# Side-chain changes in a minibinder against a bacterial DUF4440 protein

The target is a bacterial protein containing a DUF4440 domain. Its binding site combines a helical stretch, several strand residues and neighboring loops.

Target sequence: MKKFVLSILYFLLTTTVLLGQSKKNDISPQDLPKEVKNVLNQYIEILEQANNLDECAEMFAKIAGGSLVSEDGQSLGNDVKPYSLKKDFQNIKFYHTTSIKITRVNVKNSNGMGFGYSAIRGKVYKIWIGKKQGVSGMPAPISIMIPEGHSEIKTPKVVGIGSL

Starting minibinder, 69 residues: NLLLYLMAEPMKNEVETMEFHIEDKANAAEGPSEAERQRDQDLLARMKAEYAAFKAFYDAEERRERARQ

Here is the predicted structure of the unmutated complex.
């Protein structure tokens, strides 16, 4: 009786802990807010449709936010175009883009990203997208924030790129 | 320092992605062999060490810049 009850309690405890630890901030891809998915689609379209990196950067600046933009929000940070955006621009060809394959979504609160007028805080959605069939490597994330409490910035912004 | 931040974030993301990849393998119906599990853990450890070294450099640069102000 005692040993059997202890075995059941140990099994229940270990099962509960295992199920609860590995995916604490994950949500189903189906639960990604539509406005965030729309901005993700916009980013992917920018990477595919731009004819060159300069055009890509001009288009991206309209949806970028947080640490990726200048303090006044009017331009990309100096190193974003030649480093992070260039990498994603060159690598987008390896990903599903007609029907983006979202493999994982993680959500965390941020107390702030960026500086000055363009600083935003809120829920950050980290979204892993899958590669085309036959392409090696792991899925890669793009981060998009829904801003909270900013006086003028009210739409989701791309806050993390350069991992594609 | 924006460039250092832009360099660090993909490294952090690769570590996190590898962690999820290992977790997904462990939950698969035909889980990884012990040899594959060990190789994955060794790779993860190297990725974490590289990120930690770069982050230590980045944090030191931030402290130096703050001290000059």

The binder's first helix lies along this site, from the target's Asp79 and Tyr83 past Lys126 and Trp128 to Arg104. All structures and binding effects described here are computed, and none is measured. Each design is compared with its parent, the best sequence so far. Mutated residues always belong to the binder, and the partners they touch to the target.

## 1. Positions 17 and 24

The first design has leucine in place of Thr17, which hydrogen-bonds to Trp128 and packs against Met138, and glutamate in place of Asp24, which forms a salt bridge with Arg104. The pair is predicted to impair binding severely, and no reliable complex emerges. Leucine lacks the hydroxyl and glutamate moves the charge outward; either could be responsible.

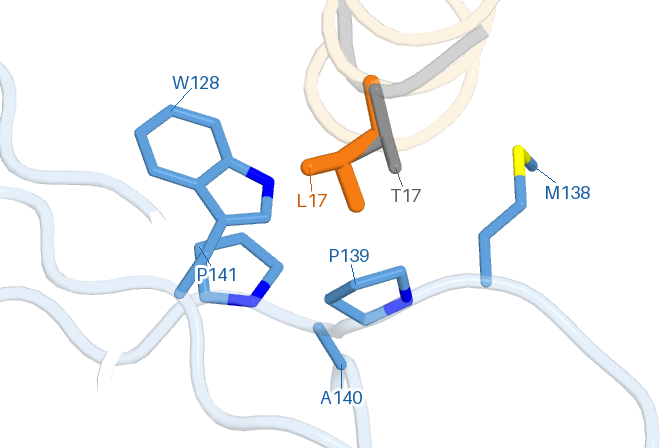
Leucine (orange) in place of Thr17 (gray), overlaid on the parent's pose near the target's Trp128 and Met138 (blue). Throughout, dashed lines are the polar contacts of just the one model drawn; the text counts only contacts that most of the models share.

## 2. Positions 17 and 24

Valine in place of Thr17, the partner of Trp128, accompanies asparagine in place of Asp24, the partner of Arg104. This is expected to hurt greatly, leaving the binder's placement uncertain. Both mutations roughly preserve shape, which suggests that the hydroxyl, the charge or both matter.

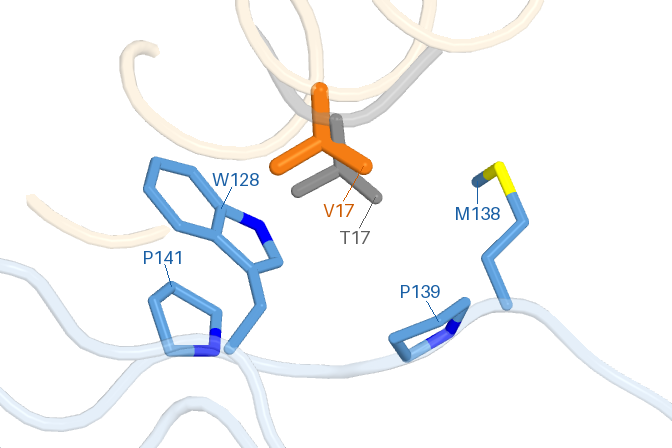
Valine in place of Thr17, overlaid near Trp128 and Met138.

## 3. Positions 8 and 43

This design puts lysine in place of both Ala8 and, on the second helix, Leu43. Neither original residue steadily touches the target. The change is computed to be favorable, and the design becomes the parent.

The lysines make no steady contact either. Elsewhere, the binder's Glu23 gains a salt bridge with Arg104, and Thr17 gains packing against Trp128 while Glu16 loses it. The helix may settle differently, but the contacts do not show how the lysines would cause that.

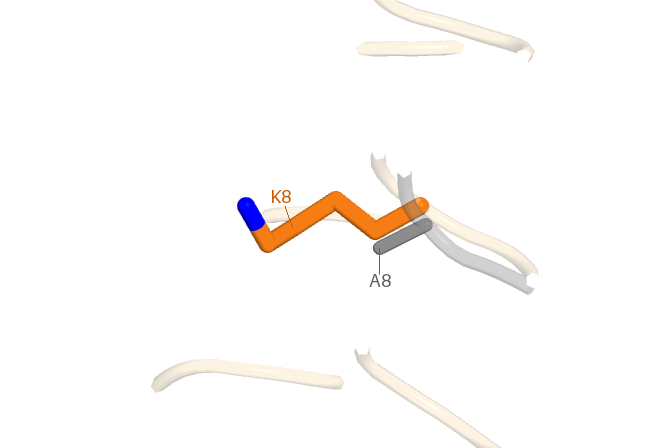
Lysine in place of Ala8, with no target residue close enough to draw.

## 4. Positions 13 and 20

Asn13 hydrogen-bonds to Lys126 and Ser163 and rests against Pro141, while Phe20 lies on Arg104 and Trp128. With valine in place of Asn13 and glutamate in place of Phe20, predicted binding is greatly impaired. No dependable pose remains, perhaps because valine cannot make those side-chain hydrogen bonds and glutamate cannot replace a broad aromatic face.

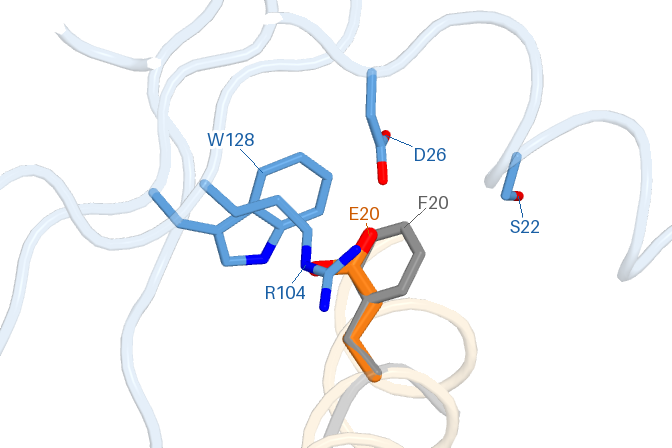
Glutamate in place of Phe20, overlaid near Arg104 and Trp128.

## 5. Positions 2 and 21

Here the mutations are glutamine in place of Leu2, which touches Gly77, and tyrosine in place of His21, which touches Met138. They are expected to hurt, so the parent stays.

Both contacts persist. Gln2 adds hydrogen bonds to the backbone of Ser67, Asn78 and Asp79, and the binder's Leu3 backbone bonds to Asp79. These gains do not explain the decline, although polar groups must give up water to make such bonds, which can offset their benefit.

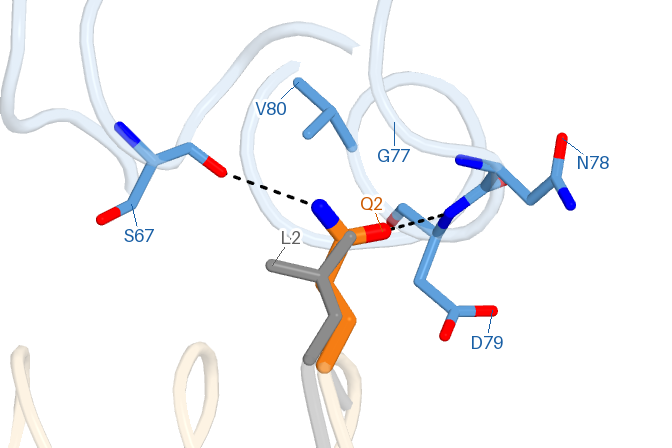
Glutamine in place of Leu2, beside Ser67, Gly77, Asn78 and Asp79.

## 6. Positions 5 and 20

Phenylalanine in place of Tyr5, which rests on Ser67, is paired with valine in place of Phe20, which covers Arg104 and Trp128. The computed effect is strongly unfavorable, and the complex cannot be modelled with confidence. Losing the ring at position 20 is the larger chemical change, but tyrosine's hydroxyl may also count.

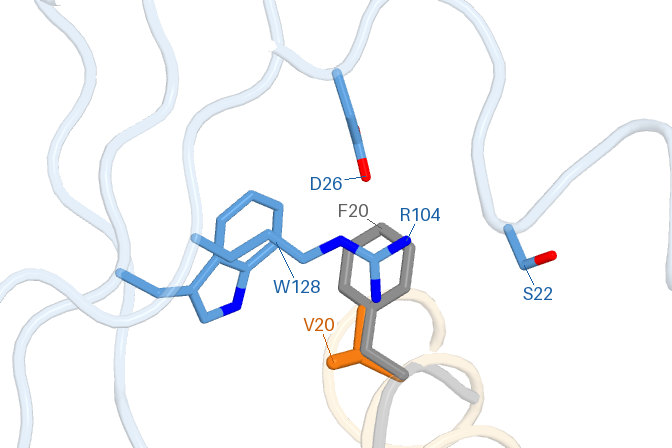
Valine in place of Phe20, shown with Arg104 and Trp128.

## 7. Positions 3 and 19

Leu3 packs against Asp79 and Tyr83, whereas Glu19 has no steady partner in this parent. Tryptophan in place of Leu3, with valine in place of Glu19, is predicted to impair binding sharply. No convincing arrangement is found. The indole may be too bulky, or valine, a poorer helix former, may unsettle the helix.

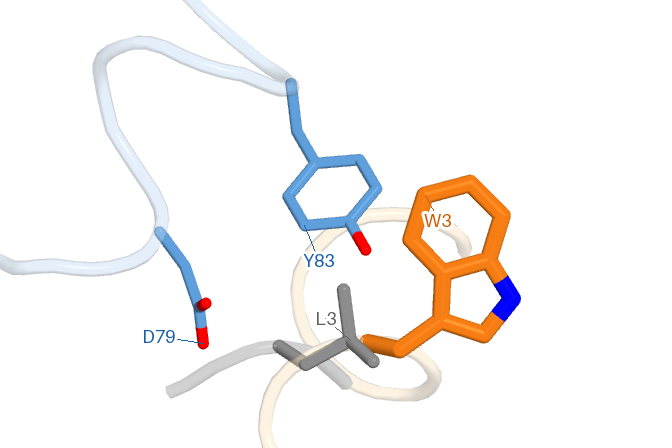
Tryptophan in place of Leu3, shown with Asp79 and Tyr83.

## 8. Positions 10 and 18

The next design has aspartate in place of Pro10, which only grazes Gly162 and Ser163, and tyrosine in place of Met18, which packs against Met138. It is predicted to improve binding and is carried forward as the parent.

Asp10 hydrogen-bonds to Tyr83 and forms a salt bridge with Lys87, while Tyr18 keeps the Met138 contact. Asp79 also gains packing from Leu2 and a hydrogen bond from the Leu3 backbone. A carboxylate suits these neighboring donors, and removing proline may regularize the helix, though the tyrosine's share cannot be separated.

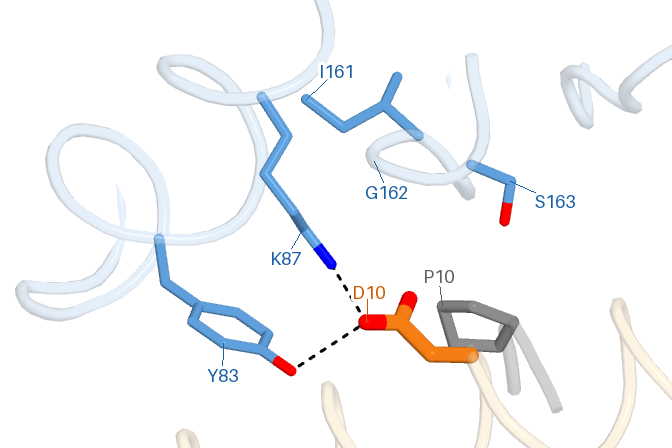
Aspartate in place of Pro10, beside Tyr83 and Lys87.

## 9. Positions 6 and 10

Leu6 nestles against Asp79, Val80 and Tyr83, and Asp10 engages Tyr83 and Lys87. Serine in place of Leu6 and leucine in place of Asp10 are together expected to hurt badly. The pose becomes unreliable, plausibly because nonpolar packing and a charge pair are removed at once.

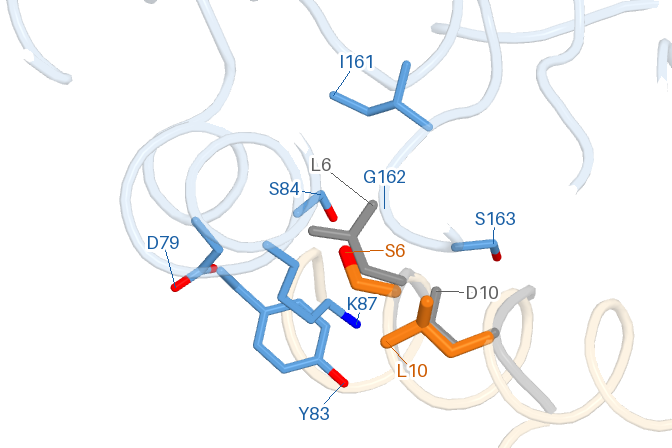
Serine in place of Leu6 and leucine in place of Asp10, overlaid near Asp79, Tyr83 and Lys87.

## 10. Positions 6 and 23

This design carries glutamine in place of Leu6, the residue against Val80 and Tyr83, and in place of Glu23, which pairs with Arg104. Computation finds it highly unfavorable and yields no trustworthy complex. An amide probably suits neither a nonpolar patch nor the job of balancing arginine's charge.

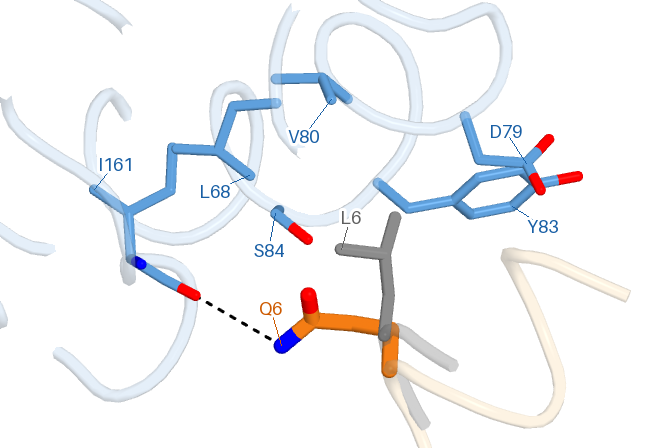
Glutamine in place of Leu6, shown with Asp79, Val80 and Tyr83.

## 11. Positions 10 and 23

Asp10 and Glu23 form salt bridges with Lys87 and Arg104, respectively. Asparagine in place of Asp10, with tyrosine in place of Glu23, is predicted to cause a large loss of binding. The binder has no well-defined position, suggesting that at least one of these acids is important.

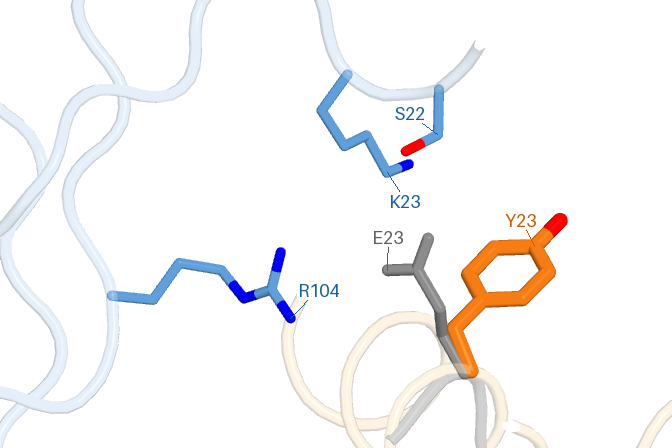
Tyrosine in place of Glu23, overlaid near the target's Lys23 and Arg104.

## 12. Positions 17 and 55

Serine in place of Thr17, which contacts Trp128 and Met138, comes with glutamate in place of Lys55, a second-helix residue without a steady partner. Predicted binding is essentially unchanged, and the parent is retained.

Ser17 keeps the Trp128 hydrogen bond and Met138 packing, and Glu55 finds no steady contact. Alongside the leucine and valine designs, this suggests that threonine's hydroxyl matters more than its methyl group.

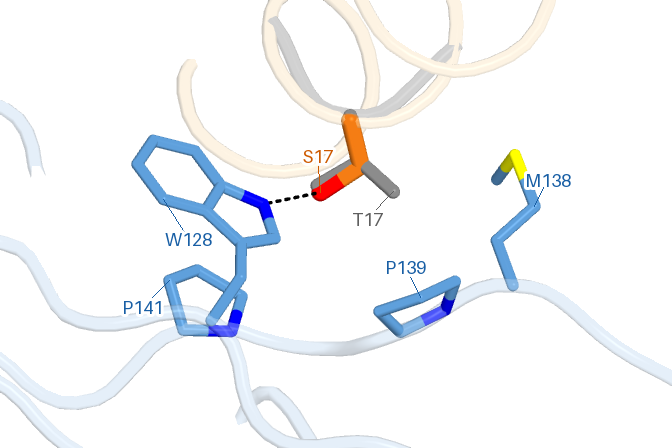
Serine in place of Thr17, beside Trp128 and Met138.

## 13. Positions 10 and 21

Glutamate in place of Asp10, which binds Tyr83 and Lys87, is combined with arginine in place of His21, which touches Met138. A steep decline in binding is predicted, with no credible pose. Charge is preserved at position 10, so glutamate's extra length or arginine's added charge may be the problem.

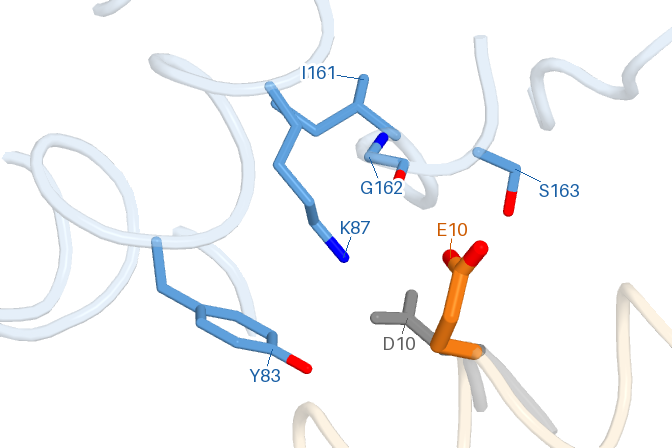
Glutamate in place of Asp10, overlaid near Tyr83 and Lys87.

## 14. Positions 6 and 10

Leu6 and Asp10 both contact Tyr83, and also reach Val80 and Lys87, respectively. Tryptophan in place of Leu6 and glutamate in place of Asp10 are computed to be very unfavorable. The complex is again uncertain. Both side chains grow, so crowding is a plausible cause.

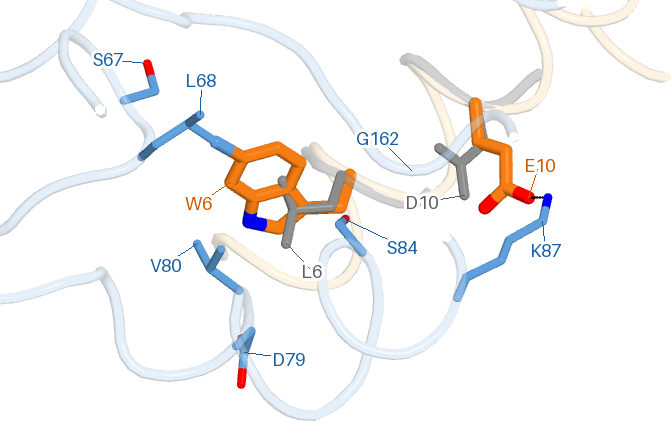
Tryptophan in place of Leu6 and glutamate in place of Asp10, shown with Val80 and Lys87.

## 15. Positions 16 and 23

Glu16 pairs with Lys126, and Glu23 with Arg104. Methionine in place of Glu16, together with valine in place of Glu23, is expected to hurt severely. No secure placement results, probably because nonpolar side chains cannot complement these basic residues.

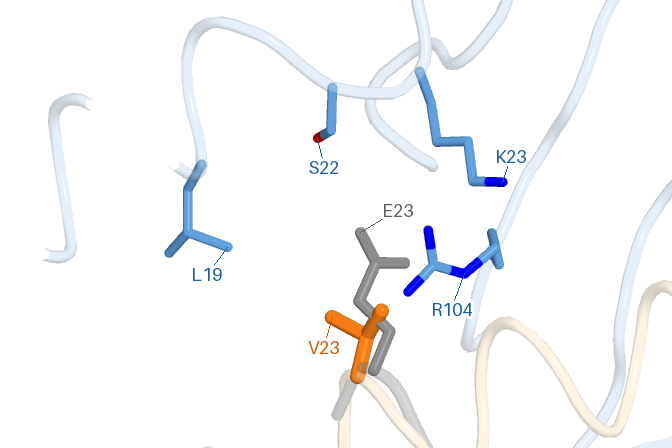
Valine in place of Glu23, overlaid near the target's Lys23 and Arg104.

## 16. Positions 7 and 23

This design has isoleucine in place of Met7, which leans on Tyr83, and phenylalanine in place of Glu23, the partner of Arg104. Predicted binding suffers heavily, and the pose is unresolved. Every design lacking the acid at position 23 has fared similarly, although isoleucine's branching could contribute here.

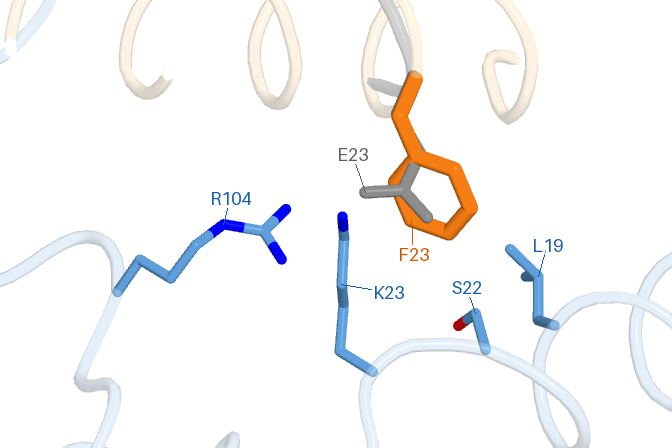
Phenylalanine in place of Glu23, overlaid near the target's Lys23 and Arg104.

## 17. Positions 6 and 20

Methionine in place of Leu6, which touches Asp79, Val80 and Tyr83, accompanies leucine in place of Phe20, which touches Arg104 and Trp128. The pair is computed to be strongly unfavorable.

Met6 retains only Tyr83, Leu20 keeps both partners, and the binder's Glu23 gains contact with Ser22. Hydrophobicity alone seems insufficient: leucine's shape at position 6, the flat ring at 20, or both may be needed.

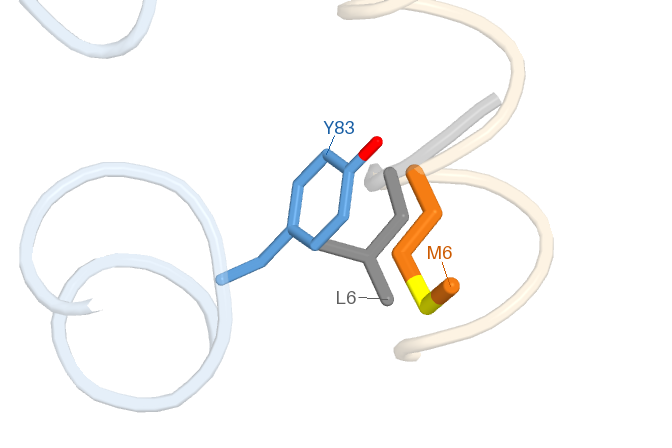
Methionine in place of Leu6 beside Tyr83, with the parent overlaid on the new pose.

## 18. Positions 17 and 20

Thr17 hydrogen-bonds to Trp128, and Phe20 packs against it and Arg104. Leucine in place of Thr17 and methionine in place of Phe20 are predicted to impair binding greatly. No reliable structure is obtained, perhaps because Trp128 loses both its polar and its aromatic partner.

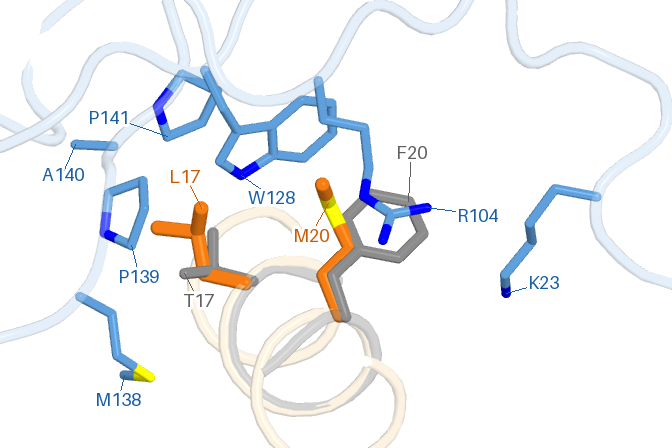
Leucine in place of Thr17 and methionine in place of Phe20, overlaid near Arg104, Trp128 and Met138.

## 19. Positions 16 and 20

Methionine in place of Glu16, which pairs with Lys126, is joined by valine in place of Phe20, which lies on Arg104 and Trp128. This is expected to hurt a great deal.

The binder adopts a different pose, with Met16 against Phe115 and Val20 just brushing Ser67. The lost salt bridge and ring may have helped fix its orientation.

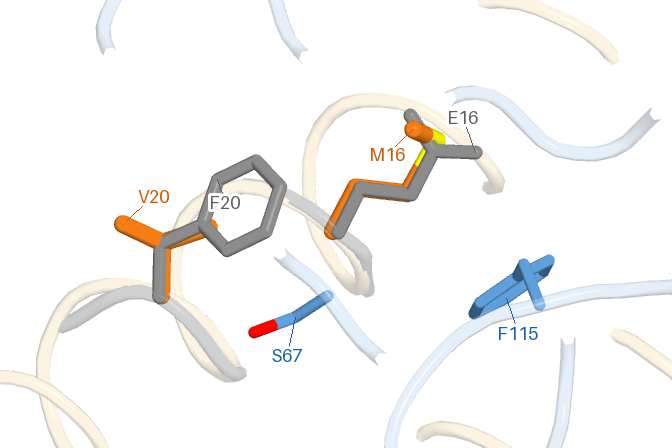
Methionine in place of Glu16 and valine in place of Phe20, near Phe115 and Ser67, with the parent overlaid on the new pose.

## What the target favors

Design 8 is the best overall, carrying Lys8, Asp10, Tyr18 and Lys43. It is predicted to bind far better than the starting sequence, with a confidently modelled interface.

Final sequence: NLLLYLMKEDMKNEVETYEFHIEDKANAAEGPSEAERQRDQDKLARMKAEYAAFKAFYDAEERRERARQ

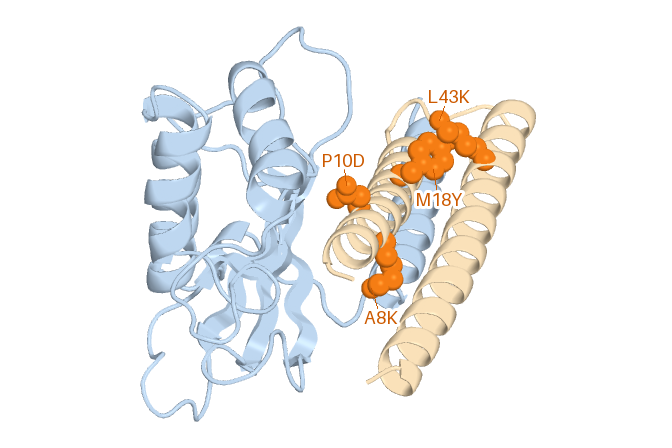
The final complex, with the target pale blue, the binder pale orange and the mutated side chains as orange spheres.

The predictions favor one helix that alternates close packing with well-placed polar groups. Near its start, the binder's Leu2, Leu3, Leu6 and Met7 cover the target's Gly77, Asp79, Val80 and Tyr83. In the middle, Asn13 bonds to Lys126 and Ser163, a small hydroxyl side chain at 17 bonds to Trp128, and Tyr18 and His21 flank Met138. Phe20 supplies an aromatic face for Trp128 and Arg104.

Acids meet the target's basic residues: Asp10 pairs with Lys87, Glu16 with Lys126, Glu23 and Asp24 with Arg104, and, in the final model, Glu19 with Lys23.

The predictions disfavor neutralizing these acids, lengthening the aspartates, removing the hydroxyl at 17 or the ring at 20, and changing the shape of Leu3 or Leu6. Because every design combines two mutations, these preferences remain inferences, best supported at positions 6, 10, 17, 20 and 23, where several replacements point the same way.